Substitutions in a nanobody designed against peptidase Vpr

The target is peptidase Vpr from Bacillaceae, possibly a single domain of it: MSTIYIDPAINMKTDQMITIIIHFKTQPAHAAVAIAKSCGNPLSLEEAKQEVEASHLRFQNDIQKLLGDVGVAFKINHTYKTVFNGVSLSLPGNVITELIKSSEIAAIYANKEYKLDLPFVQF

The starting nanobody, numbered sequentially along the chain, is: QVQLVESGGGLVQPGGSLRLSCAASRSISNFIFNGWYRQAPGKERESVASHILGSTAIYADSVKGRFTISRDNAKNTVYLQMNSLKPEDTAVYYCTTQSITSSRDSWGQGTQVTVSS

Modelled complex:
């Protein structure tokens, strides 16, 4: 089983609906083109965009099988495809571990505001 | 809906430094993604540096150790510190963000960086 980063701030024990951010393994199109060029295997931007679309279809199929088919409520709130490839997903916290079975997930982040480590006040 | 305005570009000699700023029209504390892309003439746009919430900053191999992305949530500003600049770094640099609350990403207008000997 490959290691998936899961933000420790996520409450994975609650039966309440929570919102998480899913980061897909499939790279956004411009990044995918740059990687392919550096590896000597050219990829057009249109092909890379098609791969991003396919990643969302694979993810949707995964969560239907993992959650929908077994009666677990969930909602995809937002779909991100351009600079970040992923979704915002609401689901019960205690079923998040089932998402590890999806082949598309690279990381799971909490839906929260992030602050600077050392904020300054400047005049 | 978020407007982004880059500044700090210009002409610099090889080995020099520049600091790019990207001012956002609203709070950046709820952004999933803060990043810099660049596009040289005749080339495709490429990621330079990015920060995804809850993770370490990610850099293109060509800029690792020379560029540093940062942000100041109080000023709603994302920065790119560029050191040891090379002619290959010549490009238009774009700030971009992805908010948690929108499916659409936001892009600035770009700022030109020219590194010439």
């Amino acid at each position: 089983m490959s290691t998936i980063y899961i933000d420790p701030a996520i409450n994975m024990k609650t039966d309440q609906m929570i919102t998480i951010i899913i980061h897909f393994k499939t790279q956004p199109a411009h990044a995918a083109v740059a990687i392919a060029k550096s590896c000597g295997n050219p990829l057009s931007l249109e092909e890379a965009k098609q791969e991003v679309e396919a990643s969302h279809l694979r993810f949707q199929n995964d969560i239907q099988k993992l959650l929908g088919d077994v009666g677990v409520a969930f909602k995809i709130n937002h779909t991100y495809k351009t600079v970040f490839n992923g979704v915002s997903l609401s689901l019960p916290g205690n079923v998040i571990t089932e998402l590890i079975k999806s082949s598309e997930i690279a990381a799971i982040y909490a839906n929260k505001e992030y602050k600077l480590d050392l904020p300054f006040v400047q005049f | 809906q978020v407007q982004l305005v880059e500044s700090g570009g210009g002409l610099v000699q090889p080995g020099g430094s520049l600091r790019l700023s990207c001012a956002a029209s609203r709070s950046i504390s709820n952004f999933i993604f803060n990043g810099w892309y660049r596009q040289a003439p005749g080339k495709e746009r490429e990621s330079v540096a990015s920060h995804i919430l809850g993770s370490t900053a990610i850099y293109a191999d060509s800029v690792k150790g020379r560029f540093t992305i940062s942000r100041d949530n109080a000023k709603n500003t994302v920065y790119l510190q560029m050191n040891s600049l090379k002619p290959e770094d010549t490009a238009v640099y774009y700030c971009t963000t992805q908010s948690i609350t929108s499916s659409r990403d936001s892009w600035g207008q770009g700022t030109q960086v020219t590194v010439s000997s």

All structures and binding effects described here come from computation rather than experiment.

What happens with L53->R, in the binder's CDR2 loop?

Result: The substitution is predicted to improve binding, and this candidate becomes the baseline. Leucine rests against target Y114. Arginine keeps that contact and adds hydrogen bonds to the backbone of target A110 and K112. The pose shifts, and binder I32 trades target Y80 for Y109. Arginine probably suits this site because its long stem can lie against the tyrosine while its tip reaches backbone carbonyls.

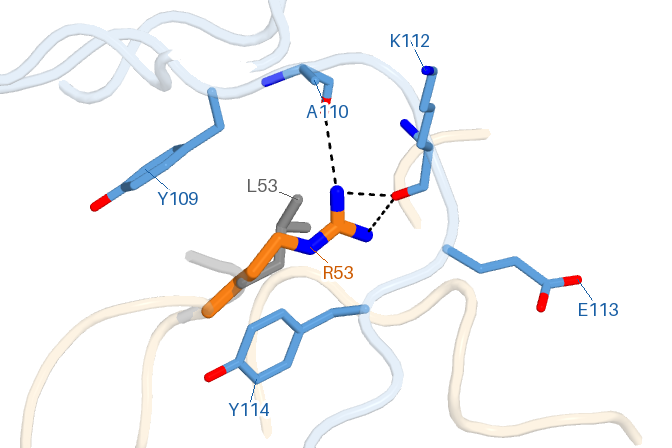
L53->R beside target A110, K112 and Y114, with the old side chain in gray, the new one in orange and target residues in blue. In every panel, a dashed line is a polar contact in that particular model; the text counts only contacts that most of the models share.

How does the binder fare with I32->K/D105->S, in CDR1 and CDR3?

Result: The pair is predicted to impair binding severely. In the baseline, binder I32 sits among target I21, F84 and Y109, while binder D105 touches and hydrogen bonds to target T82. The candidate cannot be placed reliably on the target, so its contacts are unknown. A charge in a hydrophobic patch could be costly, as could a serine too short to reach T82, but the two effects cannot be separated.

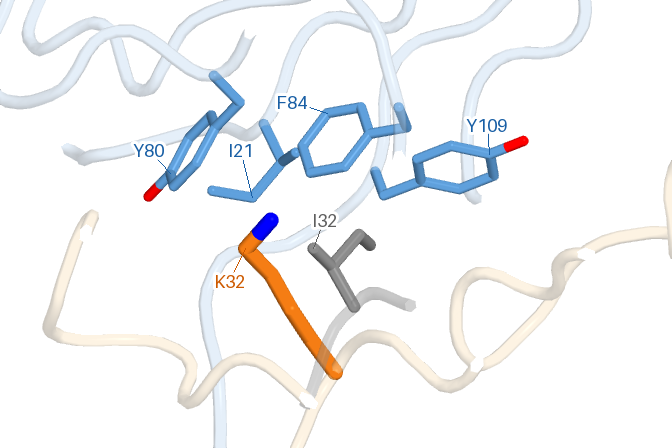
I32->K with target I21, Y80, F84 and Y109.

What does I52->F do in CDR2?

Result: It is predicted to impair binding. Isoleucine contacts target H23, F84 and Y109, whereas phenylalanine keeps only H23 and F84. Binder I32 also loses touch with Y109. Both side chains are hydrophobic, so shape is the likely difference: a flat ring may fit this patch less well than a compact, branched chain.

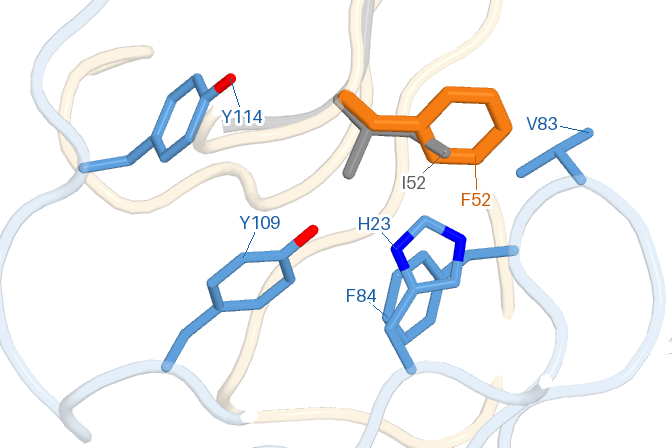
I52->F with target H23, F84 and Y109.

What comes of F33->Y/G54->R, in CDR1 and CDR2?

Result: Binding is predicted to improve greatly, and both substitutions join the baseline. Tyrosine lies against target V83, as phenylalanine does. Glycine only grazes target Y114, but arginine settles against target E113 and forms a salt bridge with it. The pose shifts, costing binder S29 its backbone hydrogen bond with target Y114, and binder R53 its bond to target K112 and its contact with Y114. The new charge pair is a plausible source of the gain, though neither substitution is tested alone.

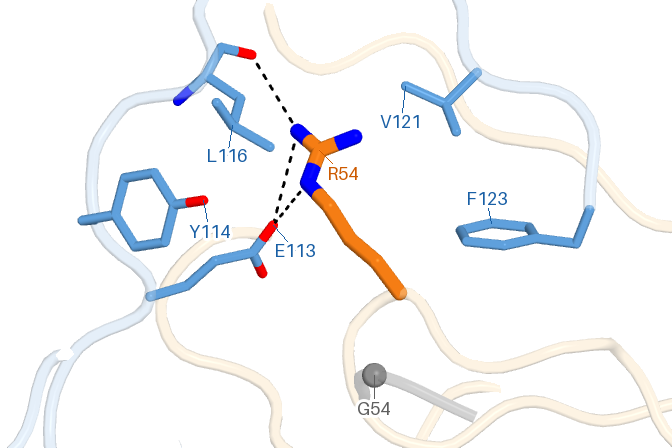
G54->R with target E113, Y114 and nearby residues.

What is the effect of S103->G, in CDR3?

Result: This candidate is predicted to impair binding sharply. Serine hydrogen bonds to the backbone of target T79, while glycine loses that bond and only brushes target H78 and Y80. In the shifted pose, binder I32 loses target Y109 and binder I100 loses target I21. Binder Q98 exchanges its packing against target F84 for a bond to that residue's backbone and a contact with target V83. The serine hydroxyl may anchor CDR3 along the target strand, and glycine's flexibility could loosen the loop further.

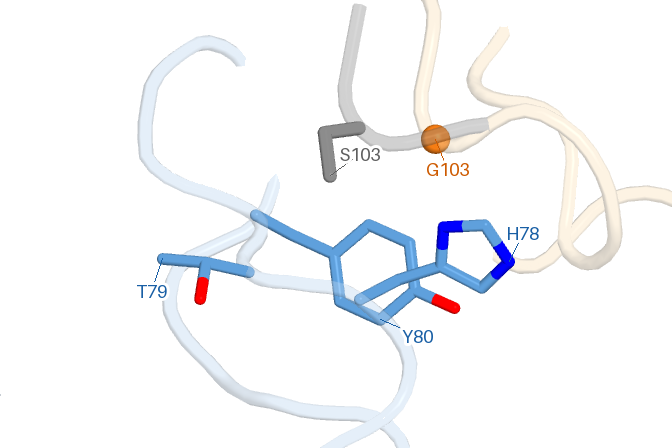
S103->G with target H78, T79 and Y80.

What about S55->H/T97->R, in CDR2 and CDR3?

Result: Together they are predicted to impair binding. Binder S55 has only a faint contact with target F123, whereas histidine meets target Y5 and Y109. Binder T97 skims target V83, and arginine there finds no lasting partner on the target. Binder D105 gains a contact with V83. These mostly added contacts do not explain the outcome.

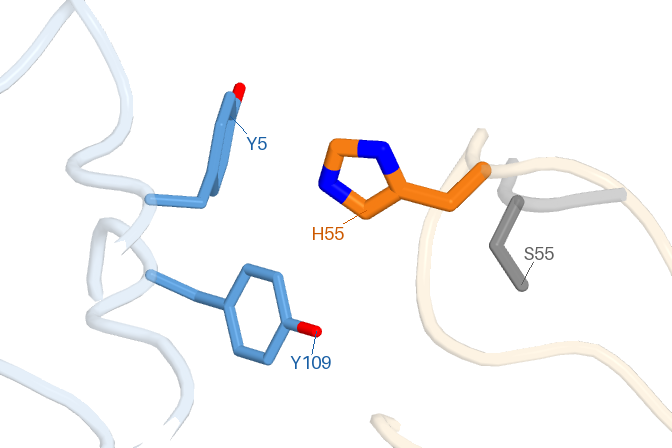
S55->H with target Y5 and Y109.

How does T96->V/D105->W, both in CDR3, compare with the baseline?

Result: It is predicted to impair binding greatly, and no dependable bound arrangement emerges. In the baseline, binder T96 lightly touches target V83, and binder D105 hydrogen bonds to target T82. Tryptophan replaces a small hydrogen bond acceptor with a bulky ring system, which may not fit there. Both candidates that replace D105 fare badly, suggesting that the aspartate matters, although each carries a second substitution.

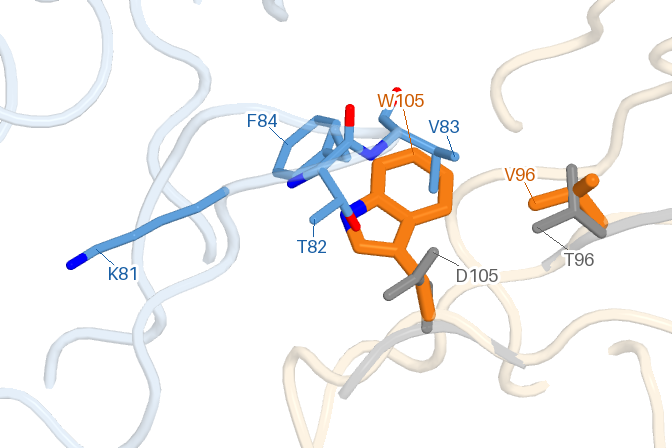
T96->V/D105->W laid onto the baseline's pose, with target K81, T82, V83 and F84.

What happens with S103->W in CDR3?

Result: Tryptophan is predicted to impair binding severely. The serine's hydrogen bond to the backbone of target T79 disappears, and the ring makes only glancing contact with target H78 and T79. Binder I100 loses target I21, and binder I32 moves from target Y109 to Y80. New contacts from binder R54 to target Y114 and binder D105 to target V83 do not compensate. Since both glycine and tryptophan do poorly, the position seems to need a small side chain that can hydrogen bond.

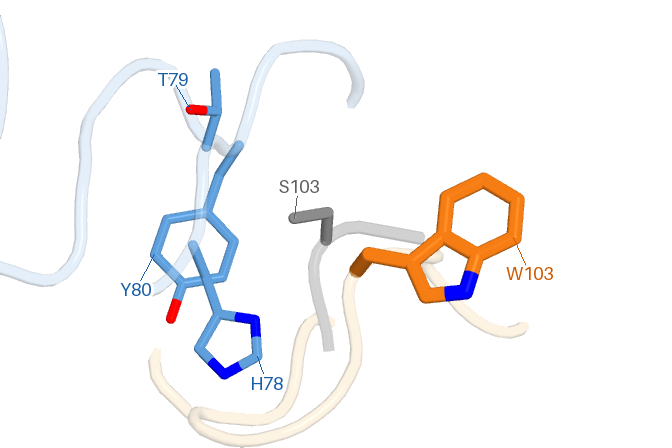
S103->W with target H78, T79 and Y80.

What does R54->M/S55->L do in CDR2?

Result: The pair is predicted to impair binding. Methionine gives up the salt bridge to target E113, instead touching target Y109, Y114 and V121 and forming a backbone hydrogen bond with V121. Leucine sits more fully against target F123 than serine does. As the pose shifts, binder S29 and R53 regain their bonds to target Y114 and K112 respectively, and binder I32 swaps target Y109 for Y80. The charge pair may be worth more than all this added contact, though leucine could share the blame.

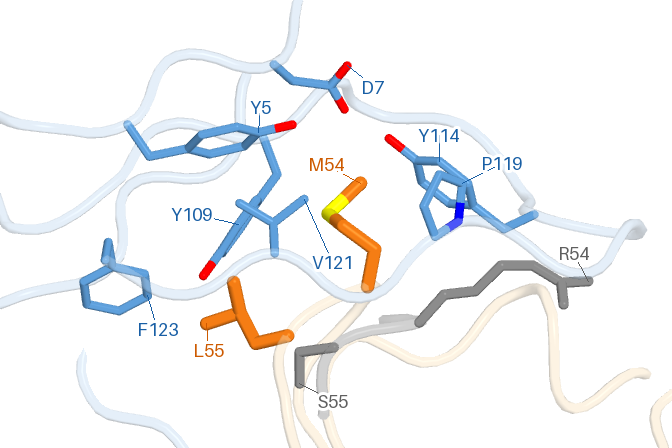
R54->M/S55->L with target Y109, Y114, V121 and F123.

How does S102->A, in CDR3, turn out?

Result: It is predicted to impair binding. Serine and alanine both lie at the fringe of target H78 and Y80, so the differences arise elsewhere. The pose shifts, and neighboring binder S103 loses its hydrogen bond to target T79. Binder I32 moves from target Y109 to Y80, while binder S29 and H51 pick up target Y114 and L118 respectively. S102 may help shape the loop so that S103 can reach its partner.

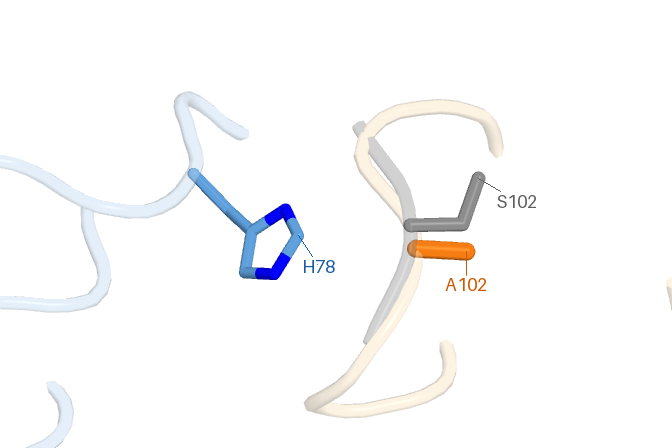
S102->A with target H78.

What follows from I100->L, in CDR3?

Result: Leucine is predicted to impair binding. It retains the isoleucine's contacts with target I21 and N111 and its backbone hydrogen bond to target Y80, and it also reaches target K112. Binder I32 again exchanges target Y109 for Y80. These small differences offer no clear explanation.

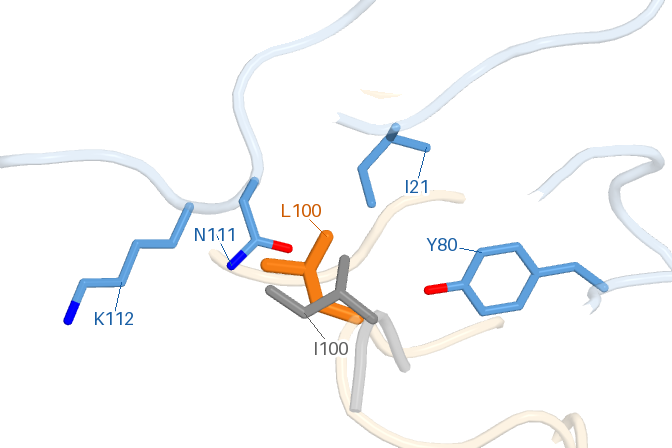
I100->L with target I21, Y80, N111 and K112.

What follows from I100->P, at the same position?

Result: Proline is predicted to improve binding and enters the baseline. It keeps the backbone hydrogen bond to target Y80 but gives up the isoleucine's contacts with target I21 and N111. Binder N30, in CDR1, now hydrogen bonds to the backbone of target N111 and E113 and rests against target K112. Proline may stiffen CDR3, or leave room for N30 that isoleucine and leucine do not. Binder I32 loses target Y109 here too, so that loss alone does not decide an outcome.

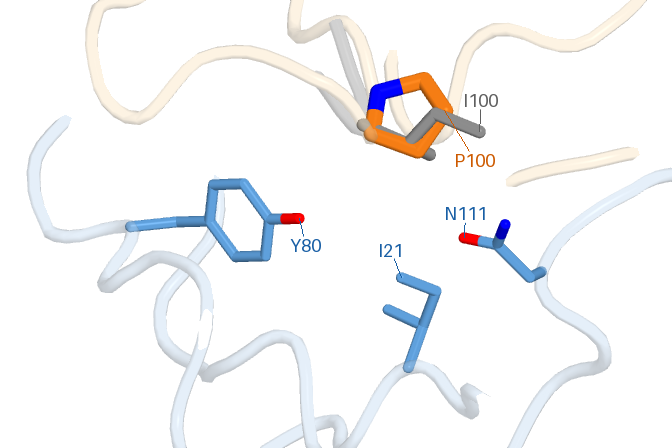
I100->P with target I21, Y80 and N111.

How does the binder fare with I32->Q/S102->Y, in CDR1 and CDR3?

Result: This candidate is predicted to impair binding greatly, and its position on the target is too uncertain to describe. In the baseline, binder I32 nestles among target I21, Y80 and F84, while binder S102 scarcely meets target H78 and Y80. Glutamine brings a polar group to a hydrophobic patch, as lysine did earlier, and tyrosine could disturb CDR3. Either or both may be responsible.

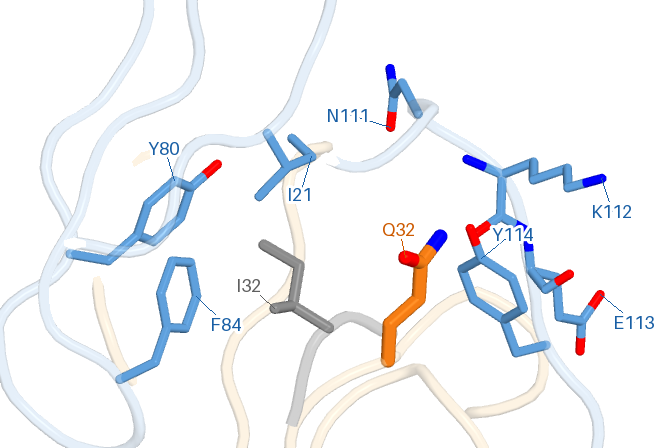
I32->Q with target I21, Y80, F84 and the stretch from N111 to Y114.

What is the effect of R53->G, in CDR2?

Result: Removing the side chain is predicted to impair binding sharply. In the baseline, arginine hydrogen bonds to the backbone of target A110 and N111 and leans on target E113. Glycine manages only a slight touch on target Y114. The pose shifts, binder N30 and S103 lose their hydrogen bonds to target N111 and H78 respectively, and binder R54 no longer packs against E113. Arginine's predicted advantage over both leucine and glycine suggests that its backbone bonds help hold the wider interface in place.

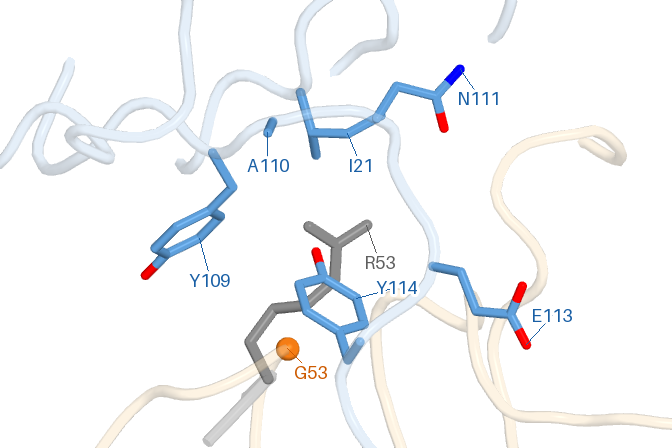
R53->G with target A110, N111, E113 and Y114.

What does I32->V do in CDR1?

Result: It is predicted to impair binding. Valine, shorter by one carbon, still touches target I21 and F84 but no longer reaches target Y80. Nearby, binder R53 gains a salt bridge with target E113, while binder R54 loses its packing against that residue. Hydrophobic character alone seems insufficient here: the side chain probably also needs to span the patch.

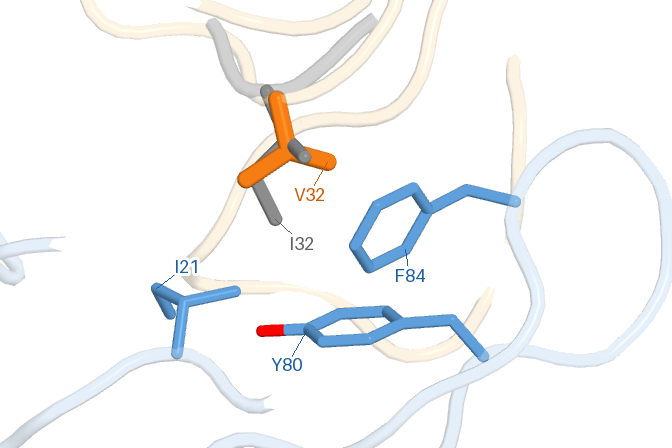
I32->V with target I21, Y80 and F84.

What comes of I52->E/T101->I, in CDR2 and CDR3?

Result: The two substitutions are predicted to impair binding severely. Binder I52 lies against target H23, F84 and Y109; glutamate hydrogen bonds to H23 and still touches F84, but loses Y109. Binder position 101 keeps its backbone hydrogen bond to target H78. Binder R53 loses its bond to target N111, and packing against target E113 passes from binder R54 to N30. Burying a charge beside F84 may cost more than the new bond repays, though an effect of T101->I cannot be excluded.

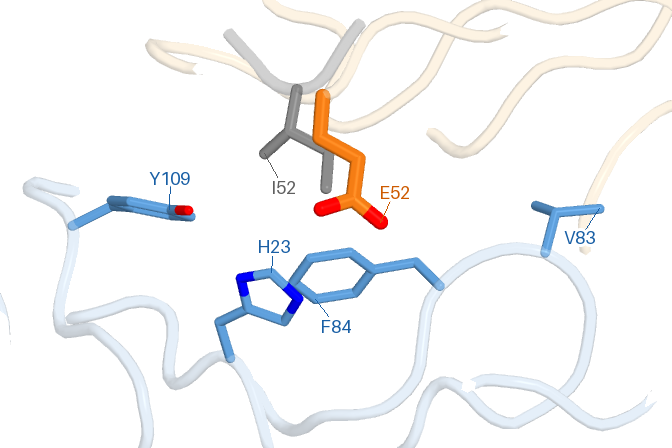
I52->E with target H23, V83, F84 and Y109.

The best design overall carries F33->Y/L53->R/G54->R/I100->P and is predicted to bind far better than the starting nanobody, with a confidently modelled interface. Its sequence is: QVQLVESGGGLVQPGGSLRLSCAASRSISNFIYNGWYRQAPGKERESVASHIRRSTAIYADSVKGRFTISRDNAKNTVYLQMNSLKPEDTAVYYCTTQSPTSSRDSWGQGTQVTVSS

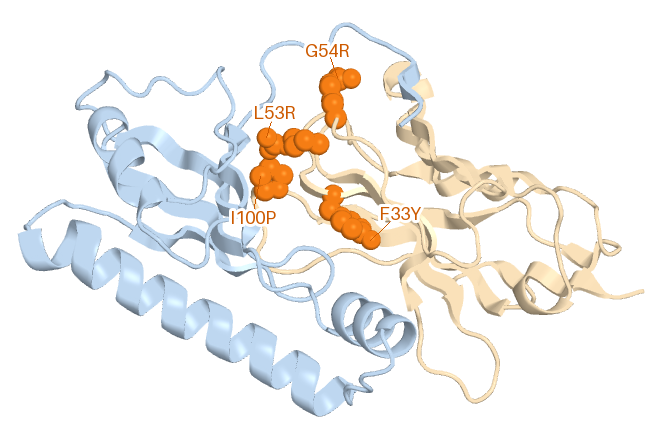
The whole final complex, with the target in pale blue, the binder in pale orange and the side chains that differ from the start as orange spheres.

What does this target want from a binder?

The predictions favor a hydrophobic center with well-placed polar groups around it. Isoleucines at binder positions 32 and 52 cover the patch formed by target I21, H23, Y80, F84 and Y109, while aromatic binder residues Y33, Y37 and W107 gather around target V83. Along target A110 to E113, the favored arrangement has arginine at binder position 53 bonding to the backbone and arginine at 54 pairing with E113, the latter introduced together with Y33. Binder N30 adds hydrogen bonds to the same stretch when position 100 is proline.

Along target H78 to T82, the predictions favor a CDR3 that makes backbone hydrogen bonds through positions 100 and 101 and keeps small polar side chains: serine at 102 and 103, and probably aspartate at 105. Binder framework residues between T68 and N73 also meet the target's tail, L118 to F123, though no candidate tests them.

The predictions argue against shortening binder I32, putting a ring at 52, removing the R53 side chain or replacing either of those serines. Less directly, the paired substitutions caution against polar or charged residues at 32 and 52, and against trading the salt bridge at 54 for hydrophobic contact. More contact does not by itself mean better predicted binding.